# A nanobody on the helical surface of Skp

The binder covered a helical surface where nonpolar patches lay among charged side chains. That surface belonged to Skp (OmpH), an outer membrane chaperone from Rhodobacterales, and the binder was a nanobody.

Target sequence: MFGEIEAESALLAQENERIVAALSQEEKELTEKRATLPAEEFRPLAEAFDKKVQSHRDSQRAKLDLLARQGEEARGQFFEMAQPILIELLREYGASIVIERATVVLSSDVSDITEAAIARIDAAIGDGTTLKDGRGE

Starting nanobody: EVQLVESGGGLVQPGGSLRLSCAASGFTIKYNLMSWVRQAPGKGLEWIGRILLFGSTDYNPSLKSLVTISRDNSKNTLYLQMNSLRAEDTATYYCAREILRNWALDYWGQGTTVTVSS

The two are predicted to dock like this:
């Protein structure tokens, strides 16, 4: 799931670079035409270009928003599945630390539970395949 | 409200360099064409150059070797770098928003004055 989102993001970025390069070249050509065309002939060309740029920006925003929502859903599913495992590990290790965010605990190299948590999450969830296929209950 | 505020002007010696800034508010410079224009005392307006929507620049050929236009979209700020300044570069420098469709510079800053003198 996360690997698919990252791959889709990379393909979207590559497509955007190609489209932006084409729009940039068209813009340069328009500035040259602006110098040589009467305003009545230039204006519709400039208006068409402005609409094309706006359409591209709207399309890219919509695609990026969709990918962001998919990423948030995947992270939420991962956290919901990981949370009971982390709570169980804290009880097993007798930790007295109140943890408001699991990522804070997992980022602490000093707490020795980091390796155990990763191993249990990996065993229960894997690389995210369970999240993509459903809850894995 | 649209506002453009230039800064960085002042007295500089011949041969020196200076970077002018133009802080924009009320609109996003990334989505607009932006230009620099100057006016020497007793002279008309002289267009320096512009930065296009996608970051390319277009310069007055007579000034191309002396100036560089750039922007920082995260700060909503336009820049004009000037090098090898001469007495004839003494002018008030303006940033302006440019309308591609109409050729108009529809909003201007108050300007910042550059004096090149020993």
């Amino acid at each position: 799931m996360f690997g698919e989102i990252e791959a889709e993001s990379a393909l979207l970025a590559q497509e955007n670079e190609r489209i932006v390069a084409a729009l940039s070249q068209e813009e340069k050509e328009l500035t040259e035409k602006r110098a040589t065309l009467p305003a009545e002939e230039f204006r519709p060309l400039a208006e068409a270009f402005d609409k094309k740029v706006q359409s591209h920006r709207d399309s890219q925003r919509a695609k990026l928003d969709l990918l962001a929502r998919q990423g948030e859903e995947a992270r939420g599913q991962f956290f919901e599945m990981a949370q009971p495992i982390l709570i169980e590990l804290l009880r097993e290790y007798g930790a007295s630390i109140v943890i408001e965010r699991a990522t804070v605990v997992l980022s602490s190299d000093v707490s020795d539970i980091t390796e155990a948590a990763i191993a249990r999450i990996d065993a229960a969830i894997g690389d995210g395949t369970t999240l993509k296929d459903g809850r894995g209950e | 409200e649209v506002q453009l505020v230039e800064s960085g002007g002042g007295l500089v010696q011949p041969g020196g360099s200076l970077r002018l800034s133009c802080a924009a508010s009320g609109f996003t410079i990334k989505y607009n064409l932006m230009s620099w224009v100057r006016q020497a005392p007793g002279k008309g307006l002289e267009w320096i150059g512009r930065i296009l929507l996608f970051g390319s620049t277009d310069y007055n050929p007579s000034l191309k070797s002396l100036v560089t236009i750039s922007r920082d979209n995260s700060k909503n700020t336009l820049y004009l770098q000037m090098n090898s300044l001469r007495a004839e570069d003494t002018a008030t420098y303006y940033c302006a928003r440019e309308i591609l469709r109409n050729w108009a510079l529809d909003y201007w800053g108050q300007g910042t004055t550059v004096t090149v003198s020993s």

Residues were numbered sequentially along each chain, not by an antibody scheme. All structures and changes in binding came from computation, not experiment.

At the start, the binder's Y31, in loop CDR1, lay against target R57. CDR2 covered target V20, L23, S24, E27, K28 and V53, while CDR3 reached target R34, A39, F42, R43 and E47.

## Round 1: L53I and N102S

With L53I and N102S, the design ranked better than the start. In CDR2, isoleucine kept leucine's packing and backbone hydrogen bond with target E27. In CDR3, N102 had only grazed target R43, whereas S102 made a backbone hydrogen bond to target R34.

The backbones of binder I99 and L100 also bonded to that arginine, while that of W103 let go, and binder F54 gained a backbone bond to target E27. This richer network may explain the gain, though neither mutation was tested alone. Both were carried forward.

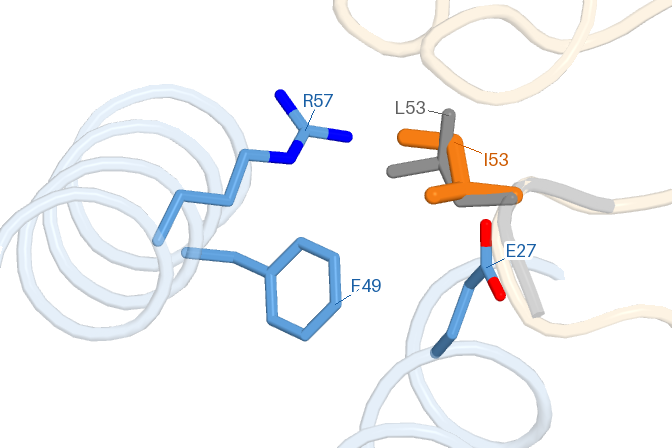
Binder L53I is shown near target E27, F49 and R57, with the old side chain gray, the new one orange and target residues blue. Throughout, dashed lines are the polar contacts of just the one model drawn; only those that persist from model to model count as bonds in the text.

## Round 2: L52K and F54N

Predicted binding was far weaker with L52K and F54N in CDR2. Binder L52 had rested on target E27, K28 and T31, and binder F54 on the largely nonpolar patch of target V20, L23, S24, F49 and V53. The variant could not be placed reliably, but polar replacements probably sacrificed this hydrophobic packing.

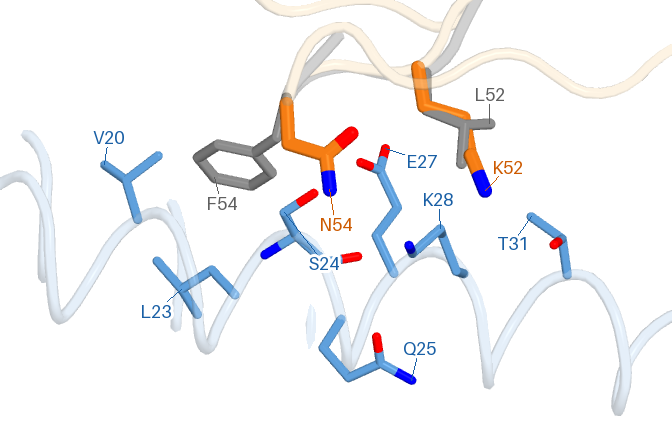
Binder F54N and L52K are laid onto the earlier pose, beside target V20, L23, S24, E27, K28 and T31.

## Round 3: I53V and E98D

Shortening two side chains through I53V and E98D was predicted to be harmful. Binder V53 kept isoleucine's contacts with target E27, and D98 in CDR3 kept the salt bridge to target R34. Binder S102 lost its bond to that arginine, but other contacts formed, leaving the cause unclear.

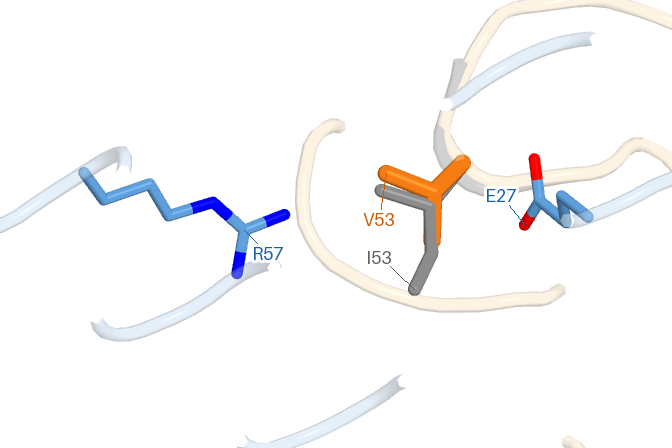
Binder I53V is shown with target E27 and R57.

## Round 4: I99N and W103P

The CDR3 mutations I99N and W103P ranked about level with the best design so far and were not kept. Binder position 99 bonded to target R34 through its backbone, which either residue could supply. Proline retained tryptophan's packing against target R34, though not A35, suggesting that the large ring was dispensable.

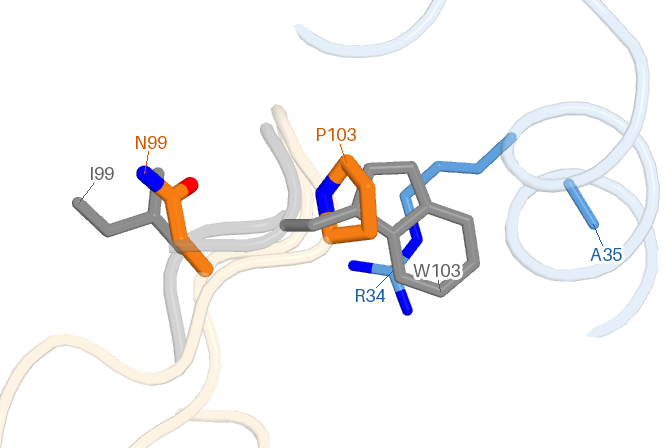
Binder W103P and I99N appear beside target R34 and A35.

## Round 5: L33F and R50Y

The pairing of L33F in CDR1 with R50Y in CDR2 ranked worse. Phenylalanine settled against target E27 and T31, where leucine had only brushed E27, and tyrosine removed a positive charge near target R34 while making little contact. Losses elsewhere may have outweighed these apparent benefits: binder L52 left target K28, binder L100 left target F49, and binder I99 lost its bond to target R34.

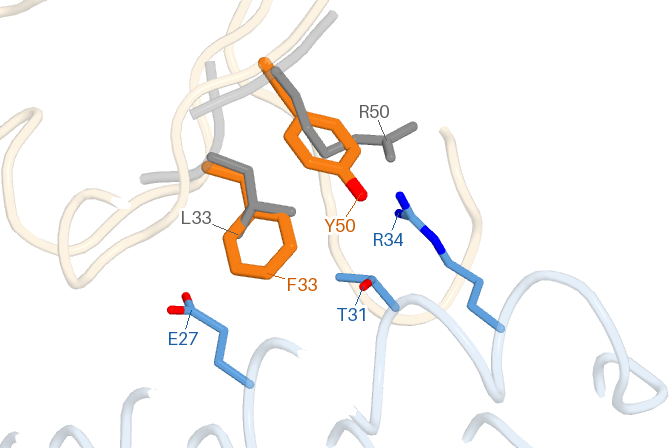
Binder L33F and R50Y are drawn with target E27, T31 and R34.

## Round 6: K30S and Y31D

K30S and Y31D, in CDR1, left predicted binding about the same. Serine turned lysine's glancing contact with target R57 into a backbone hydrogen bond, and aspartate added a salt bridge to the packing that tyrosine had provided there. Exposed polar pairs often barely repay the cost of shedding water, which may have applied here. Binder S102 also lost its bond to target R34. Neither mutation was retained.

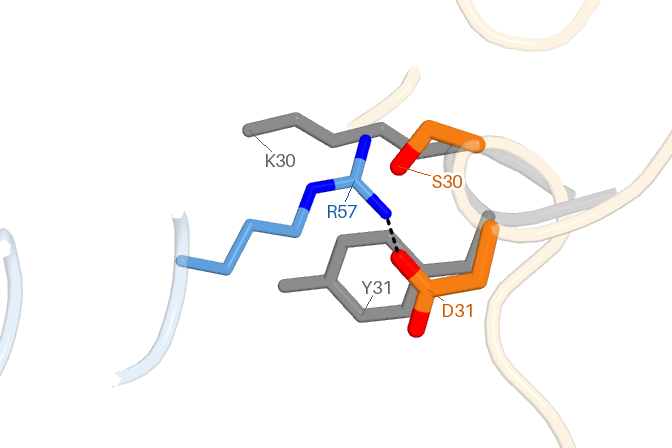
Binder Y31D and K30S are shown with target R57.

## Round 7: I53H and E98L

Together, I53H and E98L were predicted to be harmless, but were not adopted. Histidine added a hydrogen bond to target E27, while binder F54 lost its own. Leucine gave up the salt bridge to target R34 and found no lasting partner. Gains and losses may have cancelled, or the bridge may have mattered little.

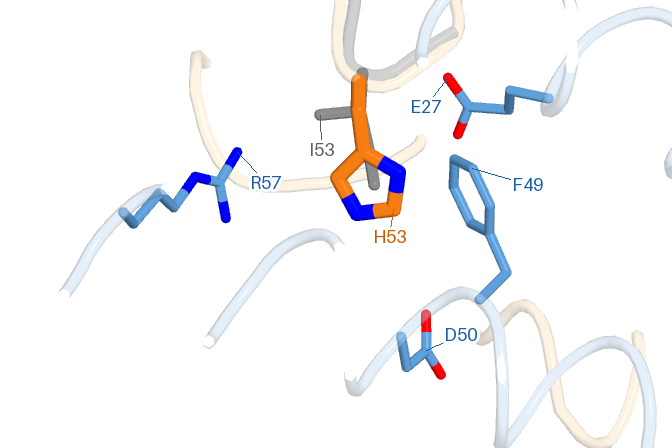
Binder I53H appears with target E27, F49, D50 and R57.

## Round 8: L33N and F54V

The variant carrying L33N and F54V ranked far worse, and no dependable binding pose emerged. Binder L33 had hardly touched the target, so suspicion fell mainly on position 54. Valine is nonpolar, but was probably too small to span target V20, L23, F49 and V53 as the aromatic ring had.

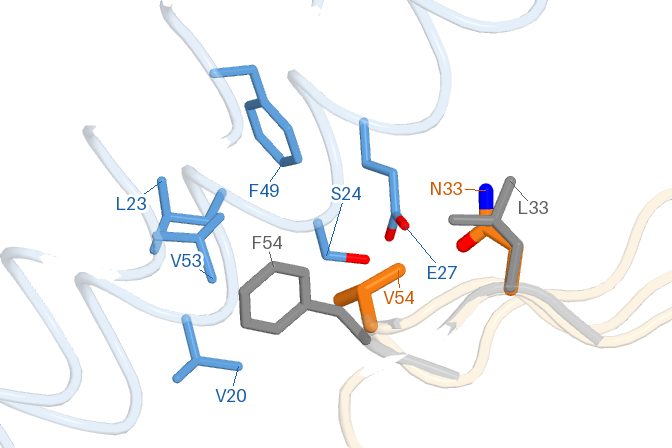
Binder F54V and L33N are overlaid on the earlier pose, near target V20, L23, E27, F49 and V53.

## Round 9: L100V and R101L

L100V and R101L in CDR3 made predicted binding far weaker. Binder L100 had nestled against target A46 and F49 while its backbone bonded to target R34, and binder R101 had sat near the like-charged target R43. The new contacts were uncertain. Valine may have lacked the necessary reach, or leucine may have suited the charged surroundings of position 101 poorly.

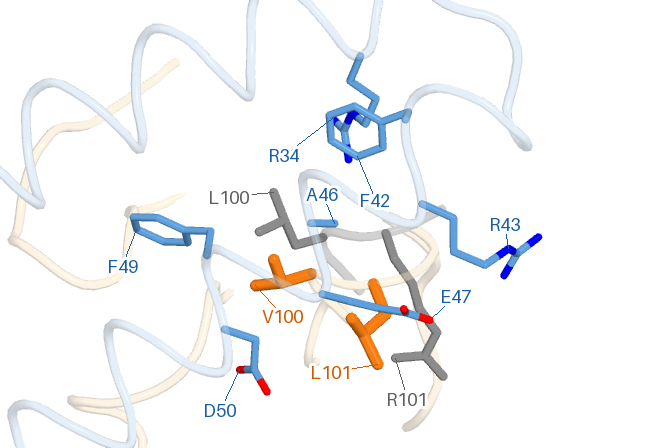
Binder L100V and R101L are shown with target R34, F42, R43, A46 and F49.

## Round 10: S56N and L100I

The design ranked worse with S56N and L100I. In CDR2, asparagine bonded to target S24 and lay against K28, much as serine had, and added a bond to target E27. Isoleucine, however, lost leucine's packing and only skimmed target L30, F42 and D50. Binder positions 99, 100 and 102 all lost their backbone bonds to target R34. Like valine, isoleucine branches next to the backbone, a shape that may have unsettled the loop.

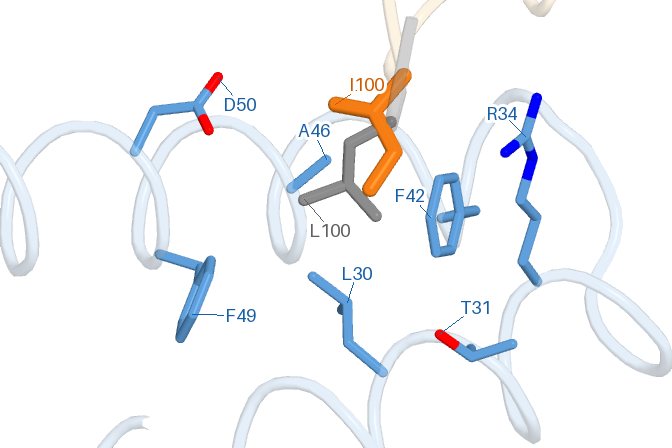
Binder L100I is drawn among target L30, R34, F42, A46, F49 and D50.

## Round 11: L52D and D58A

The CDR2 pair L52D and D58A was predicted to be very harmful, leaving no trustworthy model of the complex. Binder D58 had scarcely reached target T31, whereas L52 had lain directly against target E27, K28 and T31. Aspartate at position 52 plausibly both removed packing and repelled the target's glutamate.

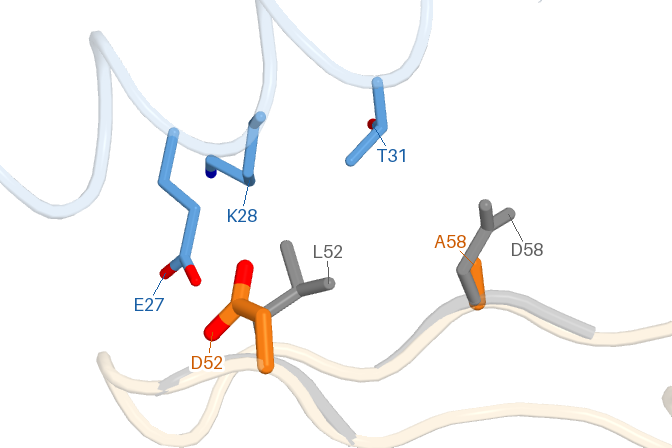
Binder L52D and D58A are placed on the earlier pose, beside target E27, K28 and T31.

## Round 12: L33W and S56N

Predicted binding grew stronger with L33W and S56N, and both entered the best design so far. Replacing a leucine that made little contact, binder W33 covered target E27, T31 and R34 and hydrogen-bonded to E27. Binder N56 preserved the bond to target S24, although positions 52 and 56 lost their packing against target K28.

Tryptophan's ring NH can donate a hydrogen bond that phenylalanine cannot. That was a plausible source of the gain, but no variant isolated it.

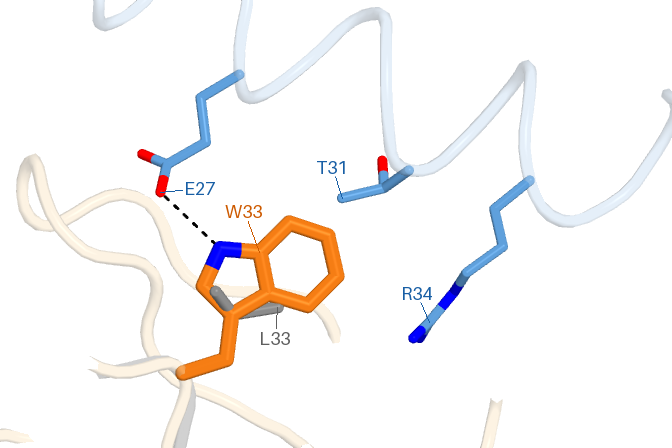
Binder L33W is shown with target E27, T31 and R34.

## Round 13: W103P and A104G

W103P and A104G left the ranking essentially unchanged and were set aside. Tryptophan's packing against target R34 and A35 dwindled to a faint contact between proline and R34. Binder position 104 had no consistent partner before or after, so this end of CDR3 seemed tolerant of smaller residues.

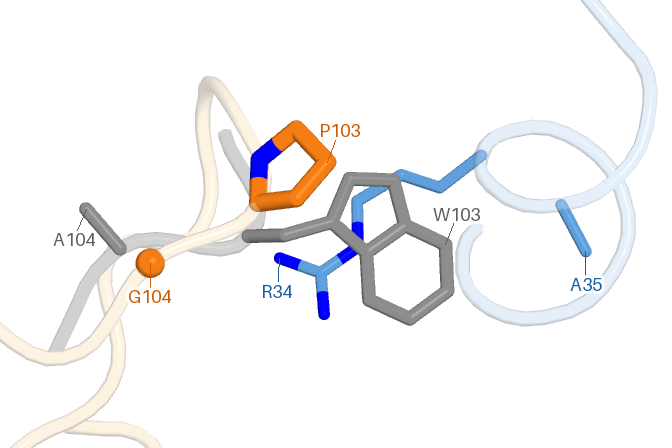
Binder W103P and A104G appear near target R34 and A35.

## Round 14: D58N and W103P

Combining D58N with W103P gave a design that ranked better, and both mutations were kept. Binder position 58 remained at the fringe of target T31, while proline rested on target R34 without tryptophan's contact with A35. These contacts did not explain the gain. Because W103P had appeared in two neutral pairs, removing the charge at position 58 may have contributed.

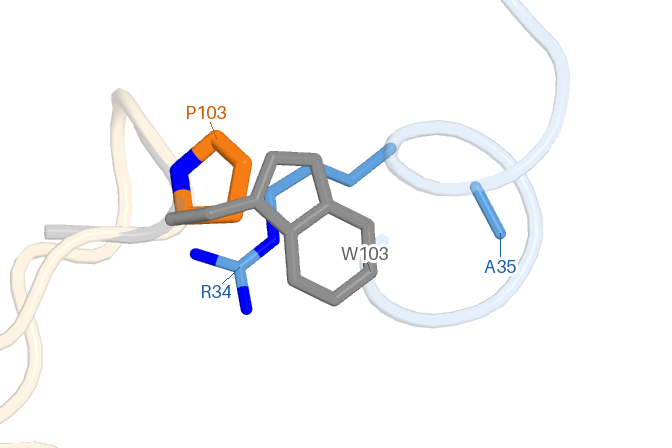
Binder W103P is drawn beside target R34 and A35.

## Round 15: W33S and L52E

With W33S and L52E, predicted binding became far weaker and the pose uncertain. Binder W33 and L52 had jointly covered target E27 and T31. Serine probably left much of that surface bare, while glutamate would have brought a negative charge toward target E27.

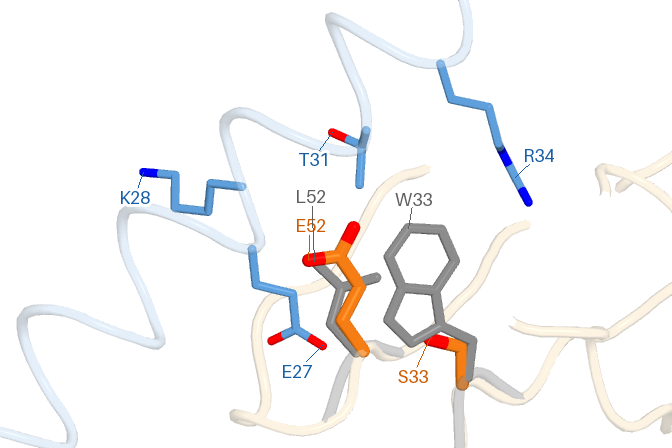
Binder W33S and L52E are superimposed on the earlier pose, with target E27, K28, T31 and R34.

## Round 16: N56V and R101G

N56V with R101G ranked far worse and yielded no reliable pose. Binder N56 had bonded to target S24 and leaned on K28, and binder R101 had by then formed a salt bridge with target D50. Neither replacement could make those side-chain bonds, and glycine may also have loosened CDR3.

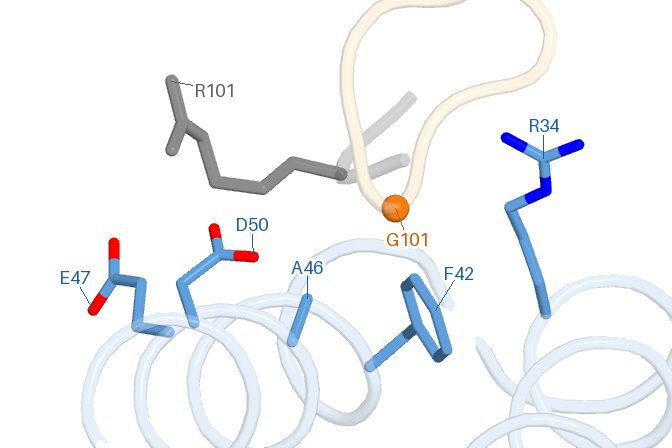
Binder R101G is shown with target R34, F42, A46, E47 and D50.

## The final design and what the target favored

The best design overall came from round 14 and carried L33W, L53I, S56N, D58N, N102S and W103P. It ranked far better than the start, and its interface was predicted with moderate confidence.

Final nanobody: EVQLVESGGGLVQPGGSLRLSCAASGFTIKYNWMSWVRQAPGKGLEWIGRILIFGNTNYNPSLKSLVTISRDNSKNTLYLQMNSLRAEDTATYYCAREILRSPALDYWGQGTTVTVSS

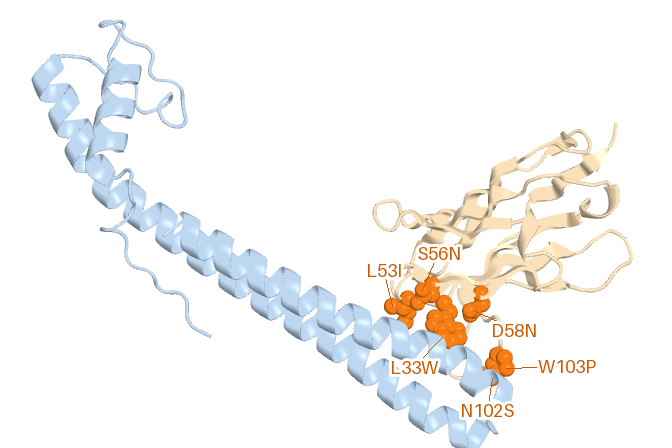
The whole final complex is shown with the target pale blue, the binder pale orange and side chains that differ from the start as orange spheres.

The predictions favored three hydrophobic anchors on the binder: the aromatic F54 over target V20, L23, F49 and V53, L52 against target E27 and T31, and L100 against target F42, A46 and F49. Around these, they favored hydrogen bonds from binder W33 to target E27, from a small polar residue at binder position 56 to target S24, and from the CDR3 backbone to target R34. Arginine was preferred at binder position 101, near target D50, whereas position 103 needed little bulk.

Because mutations came in pairs, these assignments remained inferences. The predictions argued against charge at binder position 52, smaller residues at 54, valine or isoleucine at 100, and loss of R101. They favored adding contacts while the anchors and the backbone bonds to target R34 stayed intact.